# Designing a nanobody against VirB7

The target is the type IV secretion system putative lipoprotein VirB7 from Dysgonomonas hofstadii.

Target sequence: MKKYILIFSILAILTACDKDPVEFVYSLHCIVVDQDGNDLLNPDTQGAIEISKIEIYYLKNGEFSKYYDRNLDSPKGYRVSKHELDDDHEYKCTFFLSPYEEYKGKKTLTIVKWNENESDTIVSEIHKDGGLAITTNFELNGSSDIEWIASRTFKLVKKR

Starting nanobody, numbered sequentially along the chain: QVQLVESGGGSVQAGGSLRLSCAASGNTFSLNVMGWFRQGPGKEREGVASIFRNANITYYTDSVKGRFTISQDNAKNTIYLQMNSLKPEDTAMYFCAGGSGFEGSLLSPKLYDYWGRGTQVTVSS

Modelled complex:
Amino acid sequence: MKKYILIFSILAILTACDKDPVEFVYSLHCIVVDQDGNDLLNPDTQGAIEISKIEIYYLKNGEFSKYYDRNLDSPKGYRVSKHELDDDHEYKCTFFLSPYEEYKGKKTLTIVKWNENESDTIVSEIHKDGGLAITTNFELNGSSDIEWIASRTFKLVKKR
Amino acid sequence: QVQLVESGGGSVQAGGSLRLSCAASGNTFSLNVMGWFRQGPGKEREGVASIFRNANITYYTDSVKGRFTISQDNAKNTIYLQMNSLKPEDTAMYFCAGGSGFEGSLLSPKLYDYWGRGTQVTVSS
């Protein structure tokens, strides 16, 4: 007696492939010093930046909005950390650049507000290749003349 | 605290050009944004062009893109509006504005704490 139970097309589902994972590299790091080289991210420095008051703004939908996402480890879009290496006891600010390509057609615009009187503006582009999306072609305060001290790490000098 | 003084308004034929200037004085170090607004007869004040001063970031309302250029001279605390290819619908009182805030639209009056008295621009057909 030959009766199939009708085999439903149990697909060997080609699971509807999600697009390949996209790796995102949108972070930058900076050190912030005064004109004498004192670390302004170190809370013990006279005239230091008040870390808890740093704010990140993105241009989105024709508006600058303060970044906040309570669901992330760094909900304000930045982190200041101390790196203690044999020769390096520096505080660094890590922040995430805007993913919104709304400035001059293809560019992103991020503002780091250090306090009521001091801010820095970063314009970037997003390069996509394969599974990678990475911010590139940086301008700091309208200039591509950026003092890079390492890959994706630059130096800011603030007068004090 | 901050005073803003516009100049350069006047009358011009359609297709002509004008250059507006706005000099800021007083406690100007807190002016993060400056911009040009306009108000035509019976209309609400609208944003025309804005500049984020420390980075020379510019933003324009759609109707003036390609015709108007905002610029600045930070040494003089002055912004400019070069208006080319003027049309009768550009006729308005033009106001310079300055503010310390970032949050919101750069073309929204809400970002701006200080206002000039305005300069009239009249474009005849």

All structures and outcomes here are computed predictions, and none has been tested experimentally.

## Step 1: F29->S, N32->H, E103->Q

In the binder's CDR1, F29 makes no lasting contact and N32 grazes target E116, while E103 in CDR3 rests against target Y57. What does replacing them do?

Result: Computed binding goes up sharply, and this becomes the reference. Q103 only brushes target Y57 and F64, and neither S29 nor H32 holds a contact. Removing a negative charge may suit this acidic surface, but the contacts offer no clear explanation.

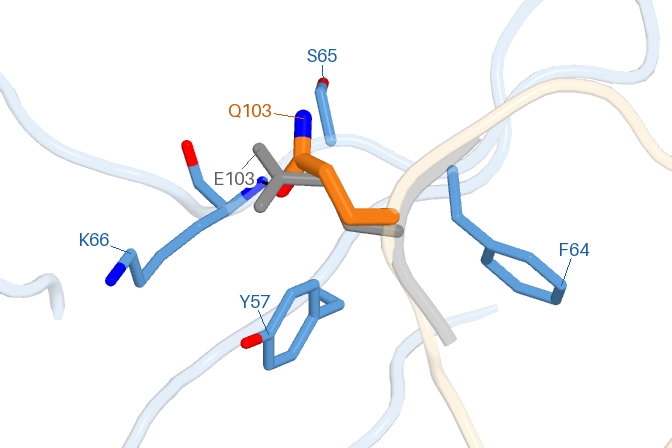
E103->Q near target Y57, F64, S65 and K66, with the old side chain gray, the new one orange and target residues blue. Only one of the repeated predictions is pictured each time, with dashes for its possible hydrogen bonds; the description keeps to bonds found in a majority of the models.

## Step 2: N54->M, F102->L, S105->G

Binder N54, in CDR2, touches target T121 and hydrogen-bonds to G142 through the backbone. In CDR3, F102 lies against target Y57, I111, K113 and S119, and S105 skims G62 and E63. How do these replacements fare?

Result: The variant ranks worse, so the reference stays. M54 trades its contacts for target N141, L102 gains F64 but loses K113 and S119, and G105 changes little. Leucine's shorter reach may contribute.

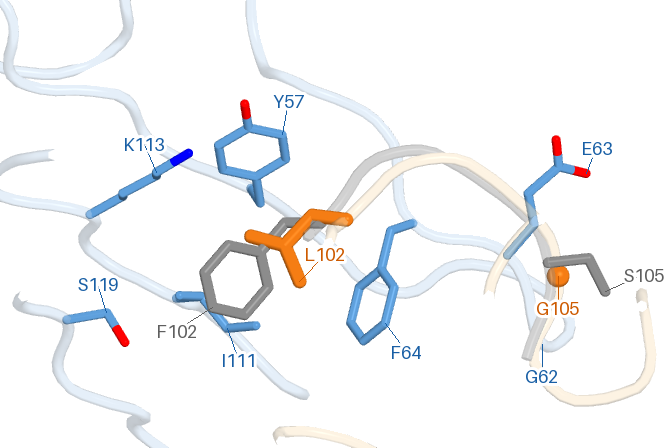
F102->L and S105->G with target Y57, G62, E63, I111 and K113.

## Step 3: F52->L

Binder F52, in CDR2, sits against target F64, L109, I111 and T121. What happens with a smaller hydrophobic side chain?

Result: It is predicted to bind better and becomes the reference. L52 keeps only target F64, but binder H32 and N54 now hydrogen-bond to the backbone of target E116 and S119, respectively. Although some other contacts go, less bulk probably lets these neighbors settle closer.

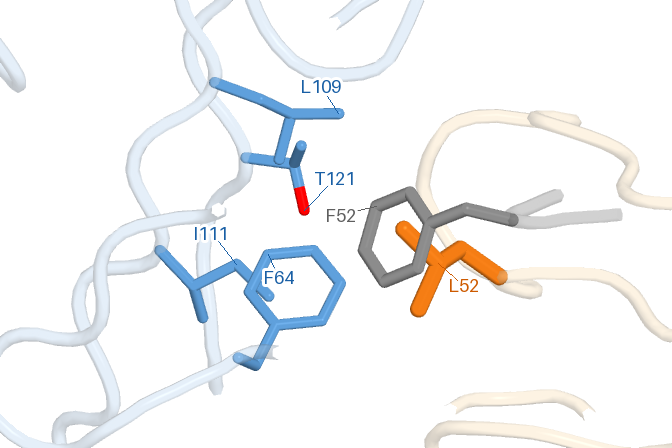
F52->L beside target F64, L109, I111 and T121.

## Step 4: S100->K, S105->R, L111->F

In the binder's CDR3, S100 grazes target K113, S105 skims G62 and E63, and L111 has no regular partner. What do larger side chains do?

Result: The calculation strongly favors this set, which becomes the reference. K100's backbone hydrogen-bonds to target K113. R105 forms a salt bridge with target E63 and hydrogen-bonds to the backbone of N61 and G62. F111 makes no steady contact, while binder N27 gains a hydrogen bond to target N117. Positive charge plausibly suits the acidic target, though no single replacement can be credited.

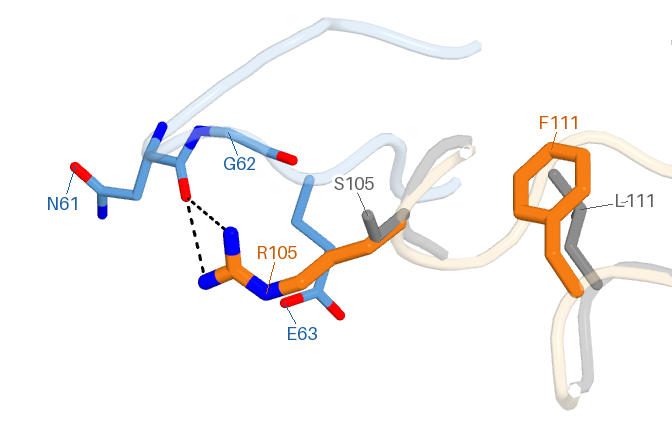
S105->R and L111->F, shown with target N61, G62 and E63.

## Step 5: Q103->A, R105->L, L106->I

Binder Q103 now hydrogen-bonds to the backbone of target F64 and K66, R105 pairs with E63, and L106 leans on F64. How does a more nonpolar CDR3 compare?

Result: It ranks about the same, and the reference is kept. The side-chain hydrogen bonds and salt bridge disappear, but L105 touches target E63 and I106 retains F64. Binder Y59 and F111 also reach F64, so added packing may compensate.

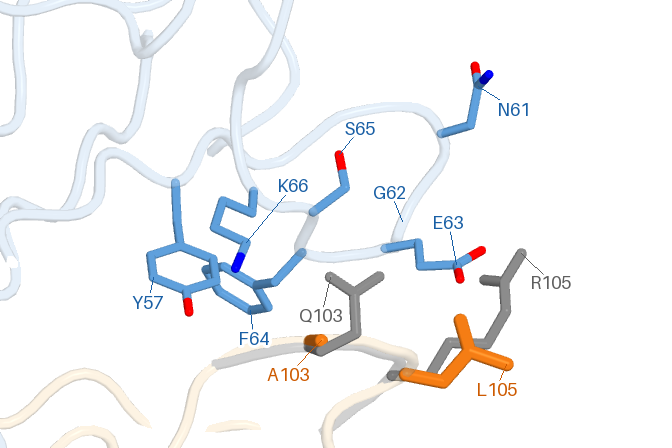
R105->L and Q103->A along target N61 to K66.

## Step 6: H32->A, L52->Q, F102->L

Binder H32 lies along target E116 to S119, hydrogen-bonding at both ends. L52 now touches target I111 and T121, and F102 covers Y57, I111, K113 and S119. What follows from changing all three?

Result: The variant ranks far worse and is dropped. No reliable binding arrangement emerges, perhaps because hydrogen bonding and hydrophobic packing are weakened together.

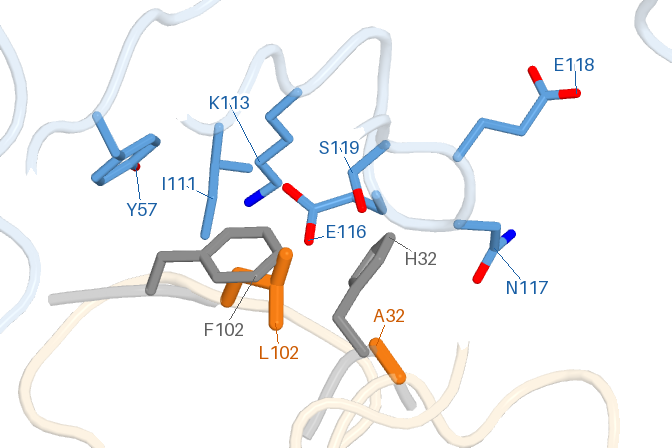
F102->L and H32->A with target Y57, I111, K113 and E116 to S119.

## Step 7: F102->V

The ring of binder F102 spans target Y57, I111, K113 and S119. How does valine do there?

Result: Computed binding goes down steeply, and the reference stands. V102 reaches only Y57 and I111, and binder N27 and S29 lose target N117. This lone replacement suggests that a broad ring both covers the patch and steadies the wider interface.

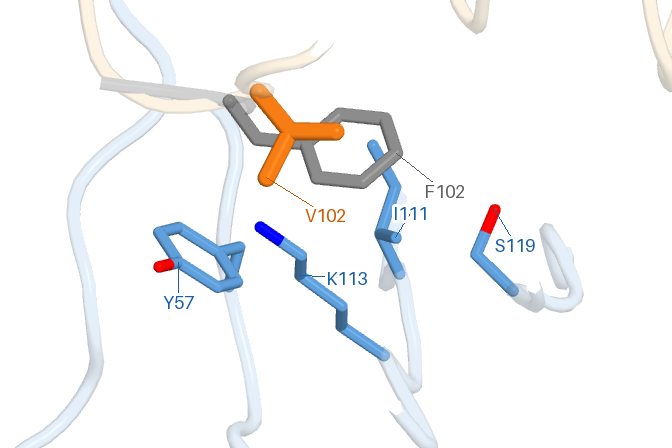
F102->V against target Y57, I111, K113 and S119.

## Step 8: H32->Y, N54->I, Q103->L

Binder H32 hydrogen-bonds to target E116 and S119, N54 to S119 and T121, and Q103 to the backbone of F64 and K66. What is the effect of more hydrophobic residues?

Result: The calculation strongly disfavors the set, which is discarded. The binder cannot be placed with confidence. Since Q103 was replaceable in step 5, disruption around target S119 is the likelier cause.

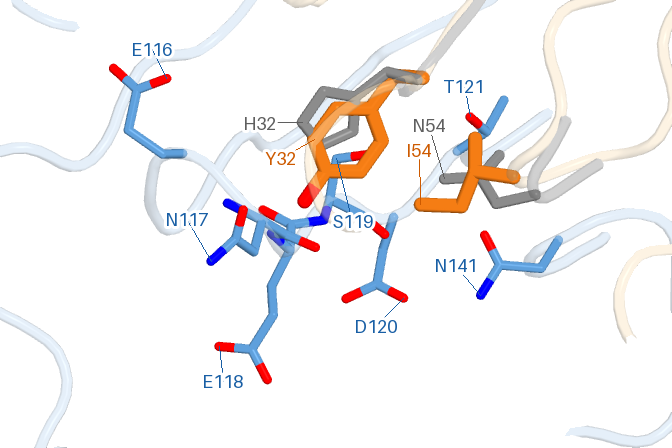
H32->Y and N54->I near target E116 to T121 and N141, with the variant laid onto the reference's pose.

## Step 9: S30->G, G101->N, F102->Y

Binder S30 brushes target E116 and N117, G101 brushes K113, and F102 covers the patch around Y57 and I111. Where do these replacements leave the design?

Result: It is predicted to bind worse, leaving the reference in place. G30 and N101 remain peripheral. Y102 keeps the ring's contacts and adds a hydrogen bond to target S119, but binder H32 loses its packing on E118 and S119. The hydroxyl may crowd H32, though it is not tested alone.

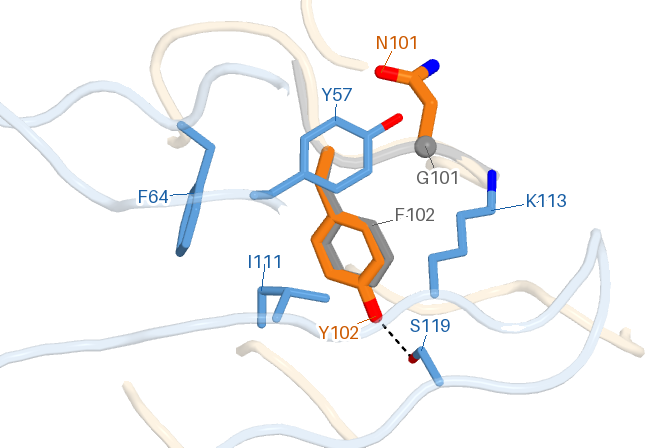
F102->Y and G101->N with target Y57, I111, K113 and S119.

## Step 10: S29->L, K100->G, F102->D

Binder S29 now hydrogen-bonds to target N117, K100's backbone bonds to K113, and F102 rests on Y57 and I111. How does this combination rank?

Result: It ranks much worse and is set aside. L29 touches target N117 without the hydrogen bond, and G100 loses contact. D102 leaves the hydrophobic patch, pairing with target K66 but approaching negatively charged E55. Lost packing and repulsion probably outweigh the salt bridge.

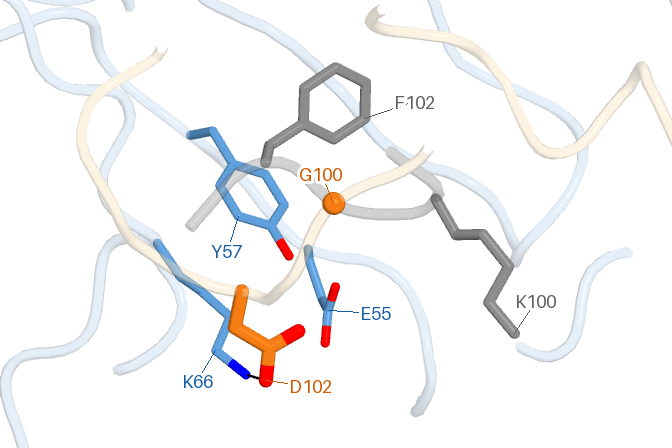
F102->D and K100->G with target E55, Y57 and K66, the old binder laid onto the new pose.

## Step 11: N27->Q, S29->R, R105->K

Binder N27 and S29 hydrogen-bond to target N117, while R105 engages N61, G62 and E63. What do these polar replacements change?

Result: Computed binding is essentially level, so the reference remains. Q27 loses contact and K105 simply rests on target E63, while R29 touches N117 and forms a salt bridge with E118. That new pairing may offset the losses.

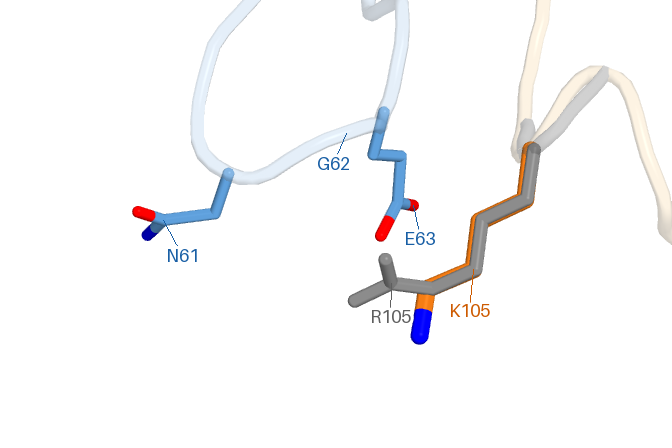
R105->K beside target N61, G62 and E63.

## Step 12: G101->I, G104->D, L106->I

Binder G101 grazes target K113, G104 makes a backbone-to-backbone hydrogen bond with F64, and L106 touches the same residue. How does CDR3 respond?

Result: The replacements are expected to hurt badly and are not kept. The prediction finds no dependable pose. I106 was tolerated in step 5, which points to the glycines: side chains there may distort the loop, and D104 could be repelled by target E63.

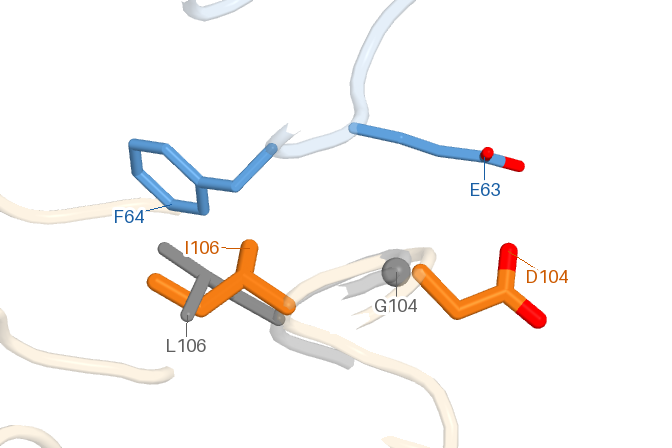
G104->D and L106->I near target E63 and F64.

## Step 13: N54->E

Binder N54 hydrogen-bonds to target T121 and to both the backbone and side chain of S119, and touches N141. What does glutamate do here?

Result: Computed binding goes down sharply, and the reference is unchanged. E54 keeps T121 and N141 but loses S119, as does binder H32. Glutamate is longer and cannot donate hydrogen bonds as an amide does, and its charge probably suits the acidic neighborhood poorly.

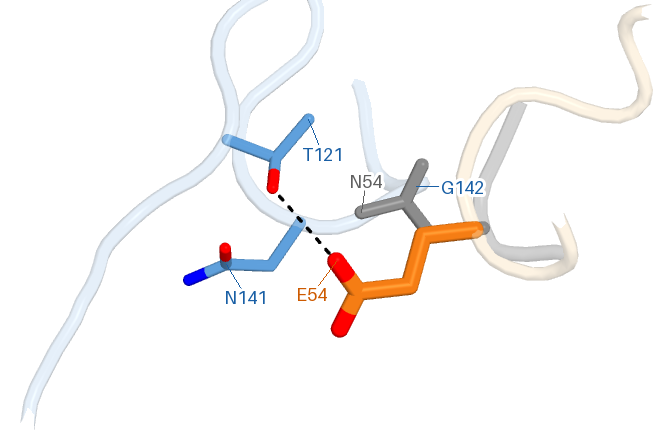
N54->E with target T121, N141 and G142, the old binder laid onto the new pose.

## Step 14: A55->K, F102->L, L106->A

Binder A55, in CDR2, sits against target T121 and N141, F102 against Y57 and I111, and L106 against F64. How does resizing them turn out?

Result: The variant is predicted to bind far worse and is dropped. Its placement is too uncertain to read contacts. Shrinking the hydrophobic CDR3 residues may cost packing, and lysine may not fit at 55.

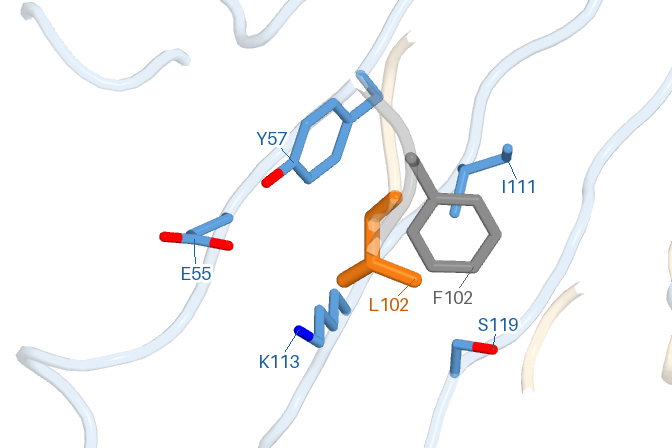
F102->L near target Y57, I111, K113 and S119, with the variant laid onto the reference's pose.

## Step 15: H32->V, L52->V, R105->N

Binder H32 follows target E116 to S119, L52 touches I111 and T121, and R105 pairs with E63. What comes of shorter side chains?

Result: The set ranks far worse, so the reference holds. The binder shifts: V32 moves to target F64, V52 to F64 and L109, and N105 only skims G62 and E63. Binder N27 and S29 release target N117, suggesting that H32 helps hold CDR1 in place.

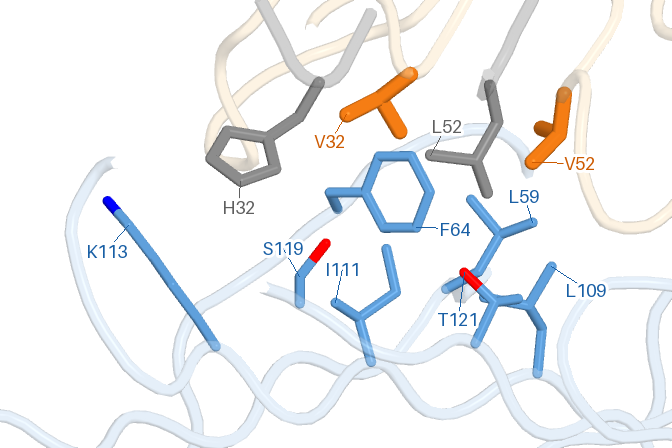
H32->V and L52->V with target F64, L109, I111, S119 and T121.

## Step 16: L106->R

Binder L106 lies against the ring of target F64, next to acidic E63. How does arginine fare?

Result: It is heavily disfavored by the calculation and is not kept. R106 leaves F64 for G62 and E63 without forming a salt bridge, and binder N27, H32 and N54 each lose contact elsewhere. Hydrophobic packing on F64 appears to steady the whole interface.

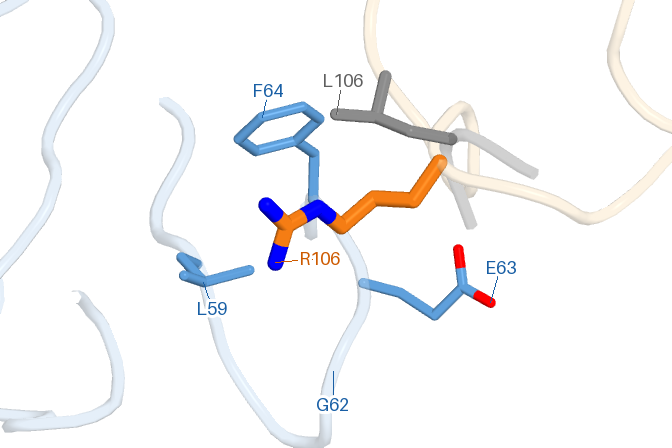
L106->R among target L59, G62, E63 and F64.

## What this target wants from a binder

The best design is the reference from step 4, carrying F29->S, N32->H, F52->L, S100->K, E103->Q, S105->R and L111->F. It is predicted to bind far better than the start, with a confidently modelled interface.

Final sequence: QVQLVESGGGSVQAGGSLRLSCAASGNTSSLHVMGWFRQGPGKEREGVASILRNANITYYTDSVKGRFTISQDNAKNTIYLQMNSLKPEDTAMYFCAGGKGFQGRLLSPKFYDYWGRGTQVTVSS

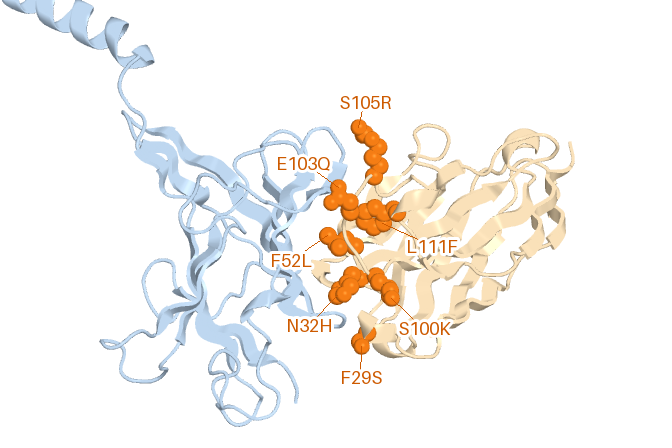
The final complex, with the target pale blue, the binder pale orange and side chains that differ from the start as orange spheres.

The predictions favor hydrophobic anchors in CDR3: phenylalanine at binder 102 over target Y57, I111 and K113, and leucine, or possibly isoleucine, at 106 against F64. In CDR2, they prefer leucine to phenylalanine at 52, and asparagine at 54 to hydrogen-bond with target S119 and T121.

Evidence from combined replacements is less direct. It supports histidine at binder 32, along target E116 to S119, and glycine at 104, whose backbone pairs with F64. Binder positions 27, 29, 103 and 105 look more adaptable, since their polar contacts can be traded with little computed change.

The clearest things to avoid in these predictions are a small side chain at binder 102, glutamate at 54 and arginine at 106. Positive charge may help near the target's acidic residues, but is disfavored where it displaces hydrophobic packing.